# Reading an Antibody–Cupin Interface Through Its Mutants

The target is a bacterial cupin: MAKLVDQPAQIKTTDHKIINEFIGRANSKTSSVSIALLESPVGWKEPGQVPGFAEYSVVLEGILHVETKTGSFDVNAGQAIIVEKDEWVRYSTPKKWTKYLAVCIPAFSPDKVYQDE

The starting binder is an antibody Fv: VH: QVQLLESGGKLVKPGGSLRLSCAASGFTFSDYSMIWIRQAPGKGLEWISYITLIGNVIIYADSLMGRFTISRDNAKNSLYLQMNSLRTEDTAVYYCARERGIEYGGFKVATGFDHWGQGTLVTVSS VL: DIVMTQSPLSLPVTPGEPASISCRSSQSLNPNNEFQHVEWYLQKPGQSPQLLIYLASNRFSGVPDRFSGSGSGTDFTLKISRVEAEDAGVYYCMQDTPDSLTFGGGTKVEIK

Folding the sequences together gives this model.
Amino acid sequence: MAKLVDQPAQIKTTDHKIINEFIGRANSKTSSVSIALLESPVGWKEPGQVPGFAEYSVVLEGILHVETKTGSFDVNAGQAIIVEKDEWVRYSTPKKWTKYLAVCIPAFSPDKVYQDE
Amino acid sequence: QVQLLESGGKLVKPGGSLRLSCAASGFTFSDYSMIWIRQAPGKGLEWISYITLIGNVIIYADSLMGRFTISRDNAKNSLYLQMNSLRTEDTAVYYCARERGIEYGGFKVATGFDHWGQGTLVTVSS
Amino acid sequence: DIVMTQSPLSLPVTPGEPASISCRSSQSLNPNNEFQHVEWYLQKPGQSPQLLIYLASNRFSGVPDRFSGSGSGTDFTLKISRVEAEDAGVYYCMQDTPDSLTFGGGTKVEIK
């Protein structure tokens, strides 16, 4: 049976931005996947972390910069990037305001992430 | 080890100004949003101001009425609070703290403040 | 502005007994969101606050499992299943919305 998700759940970030999660533990009570819309201003940079889940990002507008231990990537609009679980990653938007979908498998959970240190 | 060390607290007269510093070590300071909190003697905790890791968003508690300015210098691993037009009710221990975050799709979910400094005492009295 | 009201203000507890601390917000926090941005802190005498619980119900690293948090909307609770002497101090809840951060007034836990 199909289920309409009327509104995202808004999750506050450390940099005064909002994660709009449509599907996942916060909103639809879904544990297999989370799907969130993220909008990031130019010049934004996050600390690196090692997530306990895979992350798939699809860039809708702008350029998402992604650092990994094996290299770095500029992910342009119309492109996507796969980051496997347990891989170190750091995201940023140094060049443009960027809008992207983040897909996490399994769904994001607060207890499945290590912070970089 | 992670350390935050506030300094600059002293006795000042009402109407005066004072600048507090918070020196960070043992972690990458530029990766963390920061906050100032104060605690008047015998009272609870009161939020003062918040600044993001690169300083592009700054928020103040409404009660301060524009008298305080938060800033940071990531090259010096330092956070600052400029306090102007001080009043006796500003007497307090002032703490800095760093905001903890956990990864979600490239953003960090806010999960509170995991390290606090020891505090510095500001006394505003005639 | 959101007001966080803690009760009780003072809580004397016999060692080994449970304790429960309430925090109530003046407005519903994070509606439609399982991840409630409420944290709990302990300030032991003469010390800076330390983080205990984040996102209403998640224990911070190193926090004993006798501490648990729960709640959503307007009502949040911190429970200690068996209080120990080292748990004495003042407990604060904090809400973290996009517009402001607000601490509760504090609950002083005293060991009898």

The site centres on the target's A9–T13 strand and the T14–D15 turn beyond it. The binder's CDR-H3 pairs with this backbone and reaches a hydrophobic patch around I11, I19 and F108, while light-chain D96 forms a salt bridge with K12.

Numbering is sequential along each chain, and residues without a heavy-chain or light-chain label are the target's. All structures and effects are computed predictions, not measurements. Each mutant is built on the parent, the best design so far.

## 1. Heavy-chain G106→Y + A110→W

Heavy-chain G106 grazes Y91 and Y100, and heavy-chain A110 pairs with K12's backbone while resting against T13 and T14. What is the expected effect of enlarging both?

Result: Binding is expected to diminish sharply. No reliable pose emerges, perhaps because one or both rings lack room.

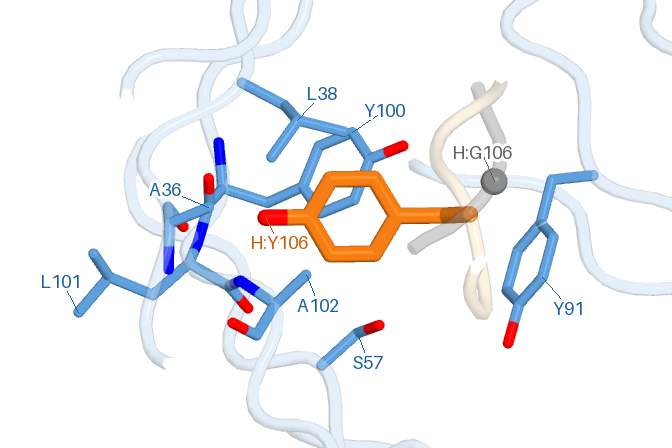
Heavy-chain G106→Y overlaid on the parent's pose, with the old residue gray, the new orange, and target residues including L38, Y91 and Y100 blue. Here and below, any dashes link polar atoms that lie close in one sampled model; the discussion ignores those that don't recur across predictions.

## 2. Heavy-chain D31→Q + K108→T

Heavy-chain D31 forms a salt bridge with R90, and heavy-chain K108 touches T14, E46, P47 and Q49. How do these mutations alter recognition?

Result: Predicted recognition is essentially unchanged, and the parent stays. The salt bridge goes, and heavy-chain T108 holds only T14, backbone hydrogen bond included. The lost contacts appear dispensable.

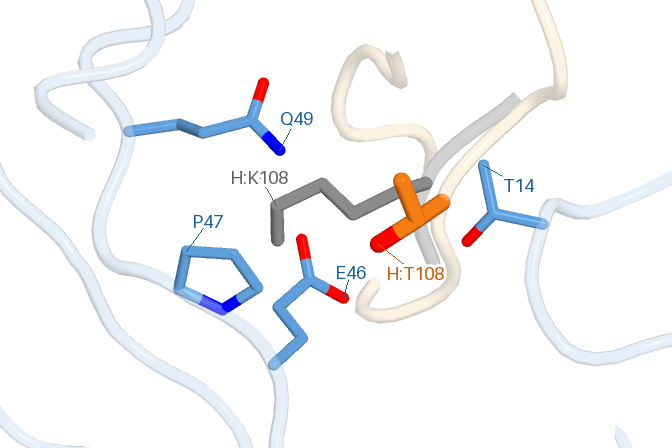
Heavy-chain K108→T beside target T14, E46, P47 and Q49.

## 3. Heavy-chain I102→V

In CDR-H3, heavy-chain I102 lies against F108, P110 and V113. Does trimming one carbon raise, lower or preserve binding?

Result: It raises predicted binding greatly, and this mutant becomes the parent. Valine keeps the same partners. Heavy-chain E103 stops pressing on E55, possibly easing repulsion, though the contacts do not clearly explain so large a gain.

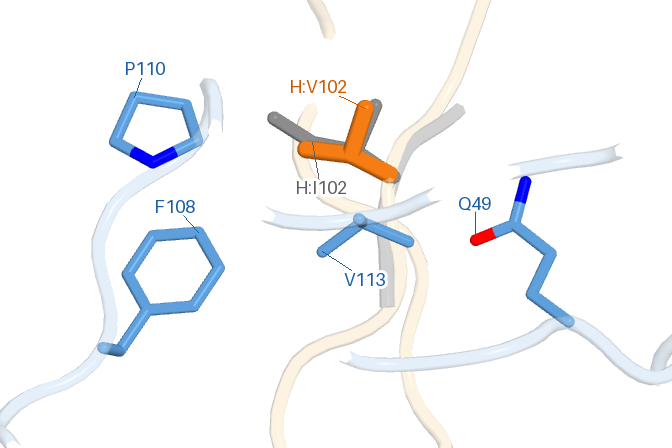
Heavy-chain I102→V with target F108, P110 and V113.

## 4. Heavy-chain T52→K

Heavy-chain T52, in CDR-H2, touches D15. Does a lysine mutant bind more tightly than the parent?

Result: No, it is predicted to bind far less tightly. Lysine still touches D15 but forms no salt bridge, and may be too long for this spot.

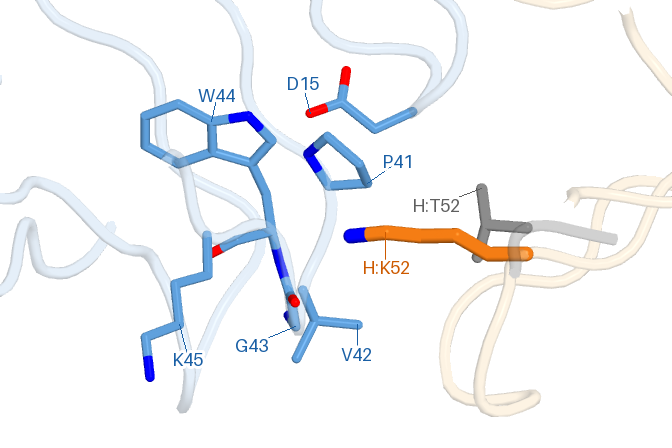
Heavy-chain T52→K near target D15 and P41–K45, with the parent overlaid on the mutant's pose.

## 5. Heavy-chain L53→I + Y104→R

Heavy-chain L53 touches D15. Heavy-chain Y104 nestles among I11, I19 and F108, hydrogen-bonding to E21 and S34. Is this pair of mutations beneficial, detrimental or neutral?

Result: Strongly detrimental, as modelled. The pose shifts, heavy-chain I53 loses steady contact, and heavy-chain R104 touches only P110. A charged side chain probably suits the tyrosine's largely hydrophobic pocket poorly, although either mutation could contribute.

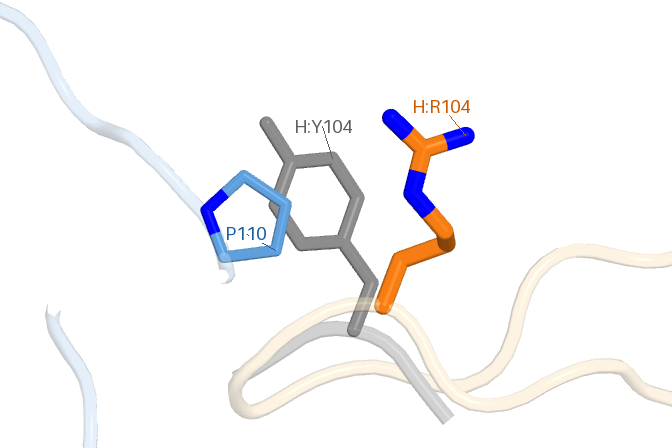
Heavy-chain Y104→R near target P110, with the parent overlaid on the mutant's pose.

## 6. Heavy-chain E99→R + light-chain Y54→P

Heavy-chain E99 rests on T14, while light-chain Y54, in the framework, skims P110 and D111. In what direction, if any, would binding move?

Result: Steeply downward in the prediction, with no dependable pose. Arginine might repel nearby K12, and proline might distort the framework.

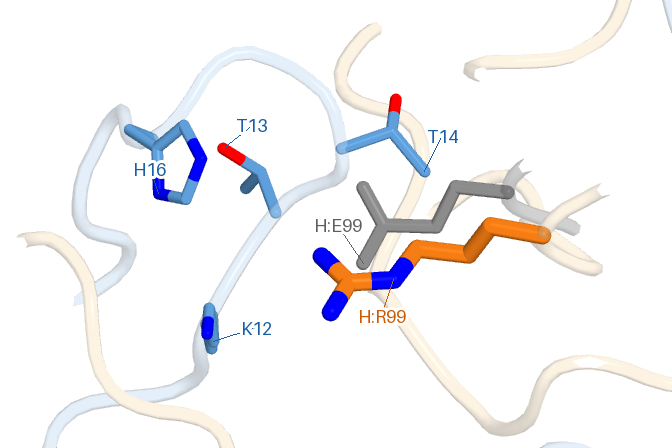
Heavy-chain E99→R with target K12, T13, T14 and H16.

## 7. Heavy-chain V109→I + light-chain N33→Q

Heavy-chain V109 sits against I11 and F108. Light-chain N33 touches A9 and hydrogen-bonds to Q10's backbone. What should adding a carbon to each do?

Result: Binding is expected to diminish greatly. Both keep their packing partners, but the Q10 bond disappears and heavy-chain V102 leaves F108. The fit at one or both positions seems sensitive to size.

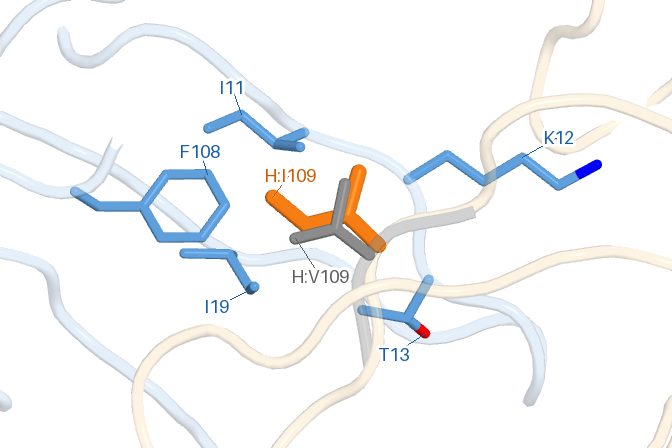
Heavy-chain V109→I among target I11, I19 and F108.

## 8. Heavy-chain I58→T + G106→P

Heavy-chain I58 has no steady target contact, and heavy-chain G106 only brushes residues such as W44 and E46. How does recognition respond?

Result: Predicted recognition improves, and both mutations enter the parent. In a shifted pose, heavy-chain P106 meets F108 as heavy-chain V102 leaves it, and CDR-H2 gains contacts with H16, P41 and V42. Proline may stiffen CDR-H3 usefully, but its effect is not isolated.

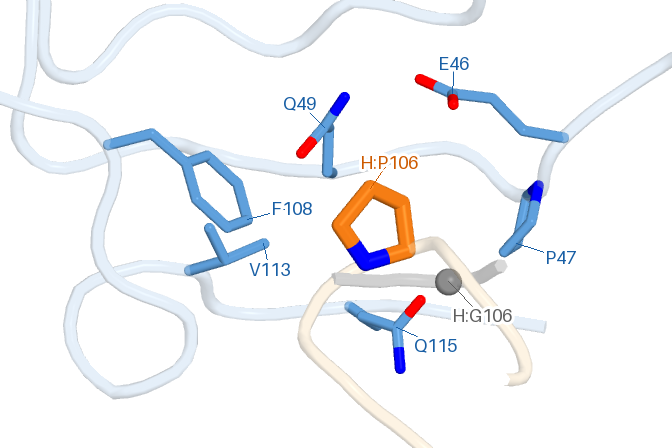
Heavy-chain G106→P near target E46, Q49 and F108, with the previous parent overlaid on the mutant's pose.

## 9. Light-chain F35→M

Light-chain F35, in CDR-L1, leans on I11 and A26. Does methionine raise, lower or preserve binding?

Result: It roughly preserves predicted binding and is not kept. Methionine loses A26 but retains I11, suggesting that a flexible hydrophobic side chain can replace the ring.

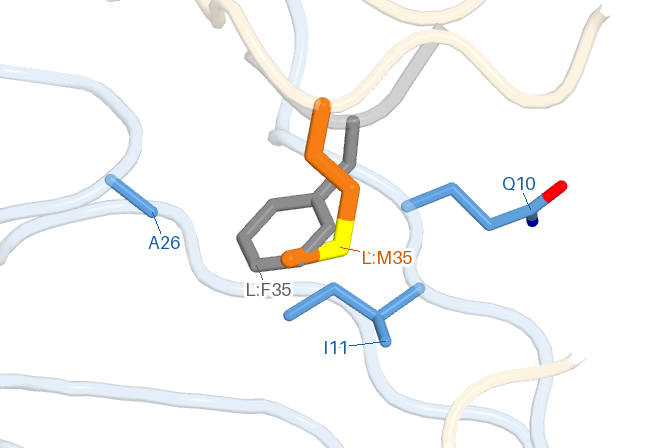
Light-chain F35→M beside target Q10, I11 and A26.

## 10. Heavy-chain Y50→H + light-chain T97→E

Heavy-chain Y50 hydrogen-bonds to T14's backbone, and light-chain T97 grazes K12. Does this mutant bind more tightly than the parent?

Result: No, far less tightly in the prediction. Heavy-chain H50 bonds to H16 instead, and the backbone of light-chain E97 bonds to K12. The pose shifts and heavy-chain E99 loses its salt bridge with K12, so the new bonds may come at the expense of better ones.

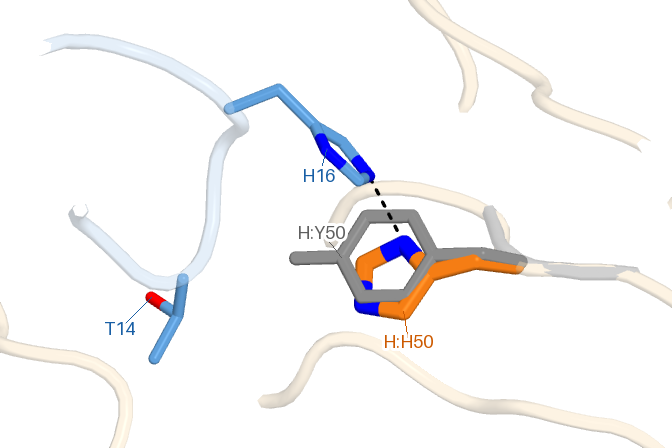
Heavy-chain Y50→H near target T14 and H16, with the parent overlaid on the mutant's pose.

## 11. Heavy-chain V109→Q + light-chain N30→Y

Heavy-chain V109 contacts I11, and light-chain N30 hydrogen-bonds to Q10's backbone. Which label fits these mutations: beneficial, detrimental or neutral?

Result: Severely detrimental, as computed, leaving no trustworthy pose. Polar glutamine may suit I11 poorly, and tyrosine may be too bulky to reproduce asparagine's bond.

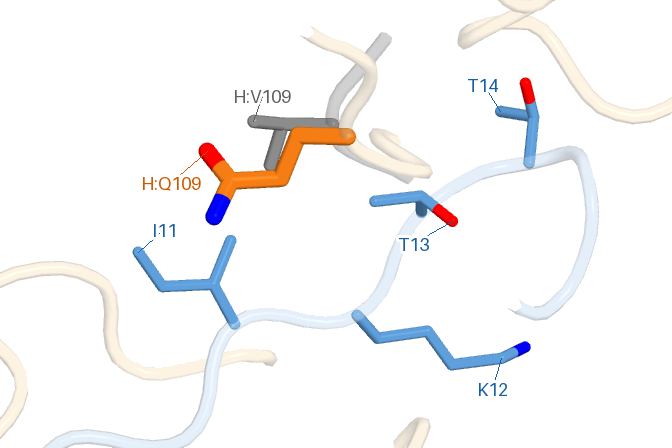
Heavy-chain V109→Q overlaid on the parent's pose, beside target I11–T14.

## 12. Light-chain L29→F + F60→L

Neither light-chain L29 in CDR-L1 nor light-chain F60 in CDR-L2 steadily touches the target. Which way, if any, does binding move?

Result: Predicted binding moves upward, and both mutations are carried forward. Neither new residue makes steady contact, though heavy-chain A110 gains T13. The contacts explain little; an indirect effect on loop shape is possible.

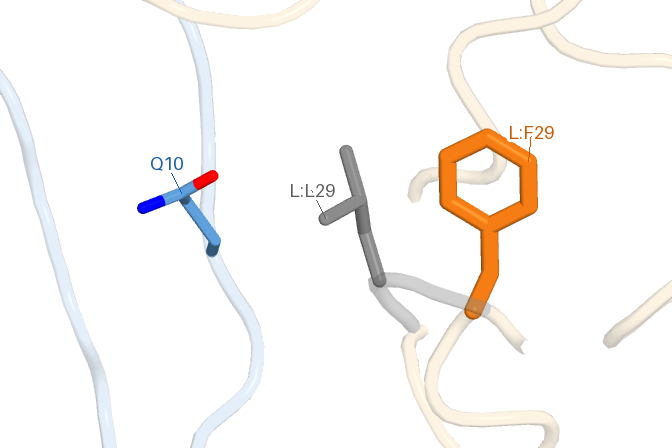
Light-chain L29→F with target Q10.

## 13. Light-chain N32→K + H37→P

The backbone of light-chain N32 hydrogen-bonds to K29, while light-chain H37 bonds to K12's backbone. What effect would you expect?

Result: Essentially no effect is expected, and the parent stays. The K29 bond survives, as it needs no particular side chain. Light-chain P37 lets go of K12, but heavy-chain Y50 and light-chain P98 now touch that lysine, perhaps compensating.

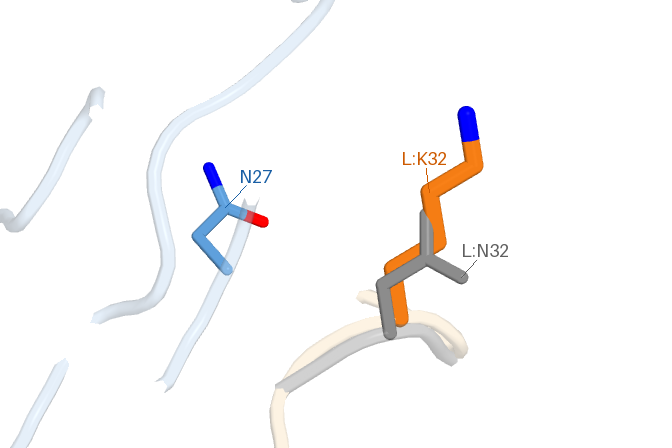
Light-chain N32→K with target N27.

## 14. Light-chain P98→V + L101→Q

In CDR-L3, light-chain P98 touches Q10 and I18 and bonds through its backbone to H16. Light-chain L101 skims K12. How is recognition altered?

Result: Modelled recognition is about the same, so neither mutation is kept. Light-chain V98 trades the H16 bond for contact with K12, plausibly an even exchange, and light-chain Q101 remains peripheral.

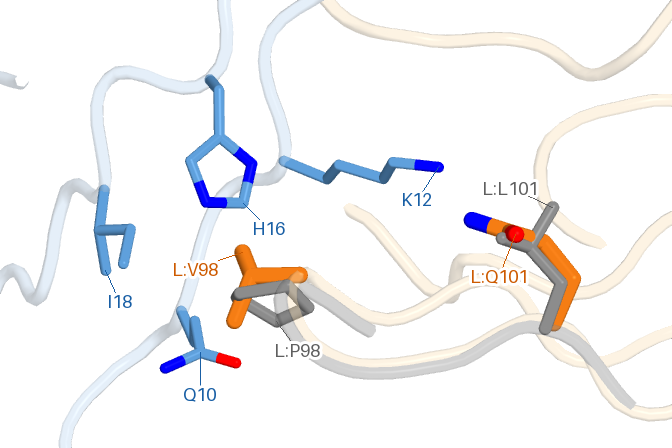
Light-chain P98→V + L101→Q near target Q10, K12, H16 and I18.

## 15. Light-chain P98→G

Light-chain P98 again starts against Q10, H16 and I18. Does removing its ring raise, lower or preserve binding?

Result: It preserves predicted binding, near enough, and the parent stands. Glycine only brushes K12, H16 and I18, implying that proline's contacts contribute little.

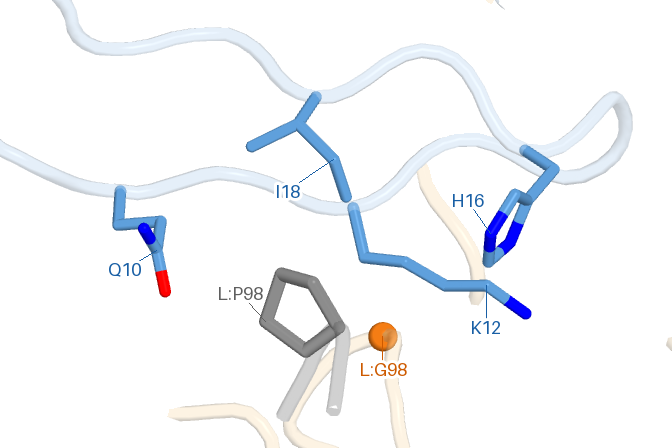
Light-chain P98→G near target Q10, K12, H16 and I18.

## 16. Heavy-chain G105→F + light-chain T97→W

Heavy-chain G105 lightly touches F108 and P110, as light-chain T97 does K12. Do two aromatic side chains make binding tighter?

Result: No, predicted binding is about as tight, and the parent is retained. Heavy-chain F105 gains P47, Q49, V113 and Q115, while light-chain W97 merely grazes Q10. There seems to be room for bulk, but no net reward.

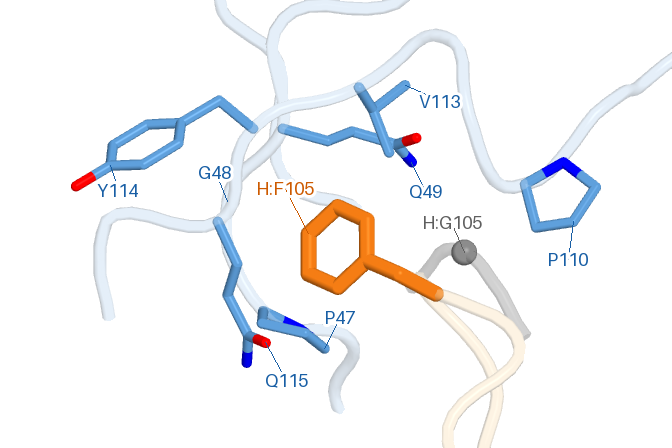
Heavy-chain G105→F among target P47, Q49, V113 and Q115.

## The final design and what the target wants

The best design carries heavy-chain I58→T + I102→V + G106→P and light-chain L29→F + F60→L. Its interface is confidently modelled, and it is predicted to bind far better than the start.

Its sequence is: VH: QVQLLESGGKLVKPGGSLRLSCAASGFTFSDYSMIWIRQAPGKGLEWISYITLIGNVTIYADSLMGRFTISRDNAKNSLYLQMNSLRTEDTAVYYCARERGVEYGPFKVATGFDHWGQGTLVTVSS VL: DIVMTQSPLSLPVTPGEPASISCRSSQSFNPNNEFQHVEWYLQKPGQSPQLLIYLASNRLSGVPDRFSGSGSGTDFTLKISRVEAEDAGVYYCMQDTPDSLTFGGGTKVEIK

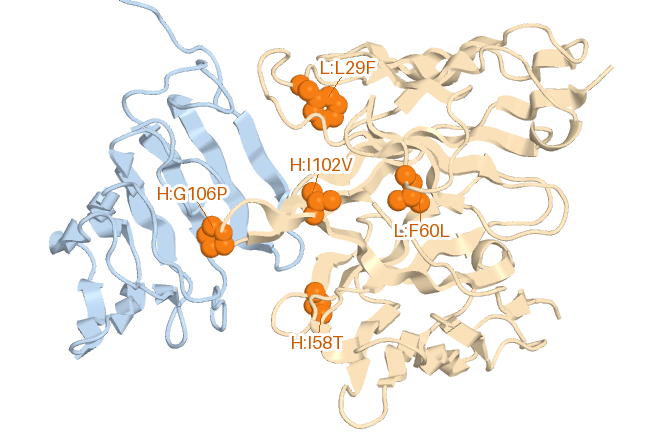
The final complex, with the target pale blue, the binder pale orange and mutated side chains as orange spheres.

The predictions favor a binder that follows the target's Q10–T14 backbone. Heavy-chain K108 and A110 pair with it directly, while the polar side chains of heavy-chain S33 and Y50 and light-chain N33 add hydrogen bonds. Two acids, heavy-chain E99 and light-chain D96, complement K12.

Over I11, I19 and F108, they favor well-fitted hydrophobic residues: aromatics at heavy-chain 104 and 107, and compact side chains at heavy-chain 106 and 109. Valine over isoleucine at heavy-chain 102 is the only gain traced to a single mutation. Light-chain 35 accepts methionine, and light-chain 98 tolerates even glycine.

The predictions argue against lysine at heavy-chain 52. Less certainly, because the mutations came in pairs, they also disfavor arginine at heavy-chain 99 or 104, larger residues at heavy-chain 109 or 110, and replacing heavy-chain Y50 or light-chain N30 or N33.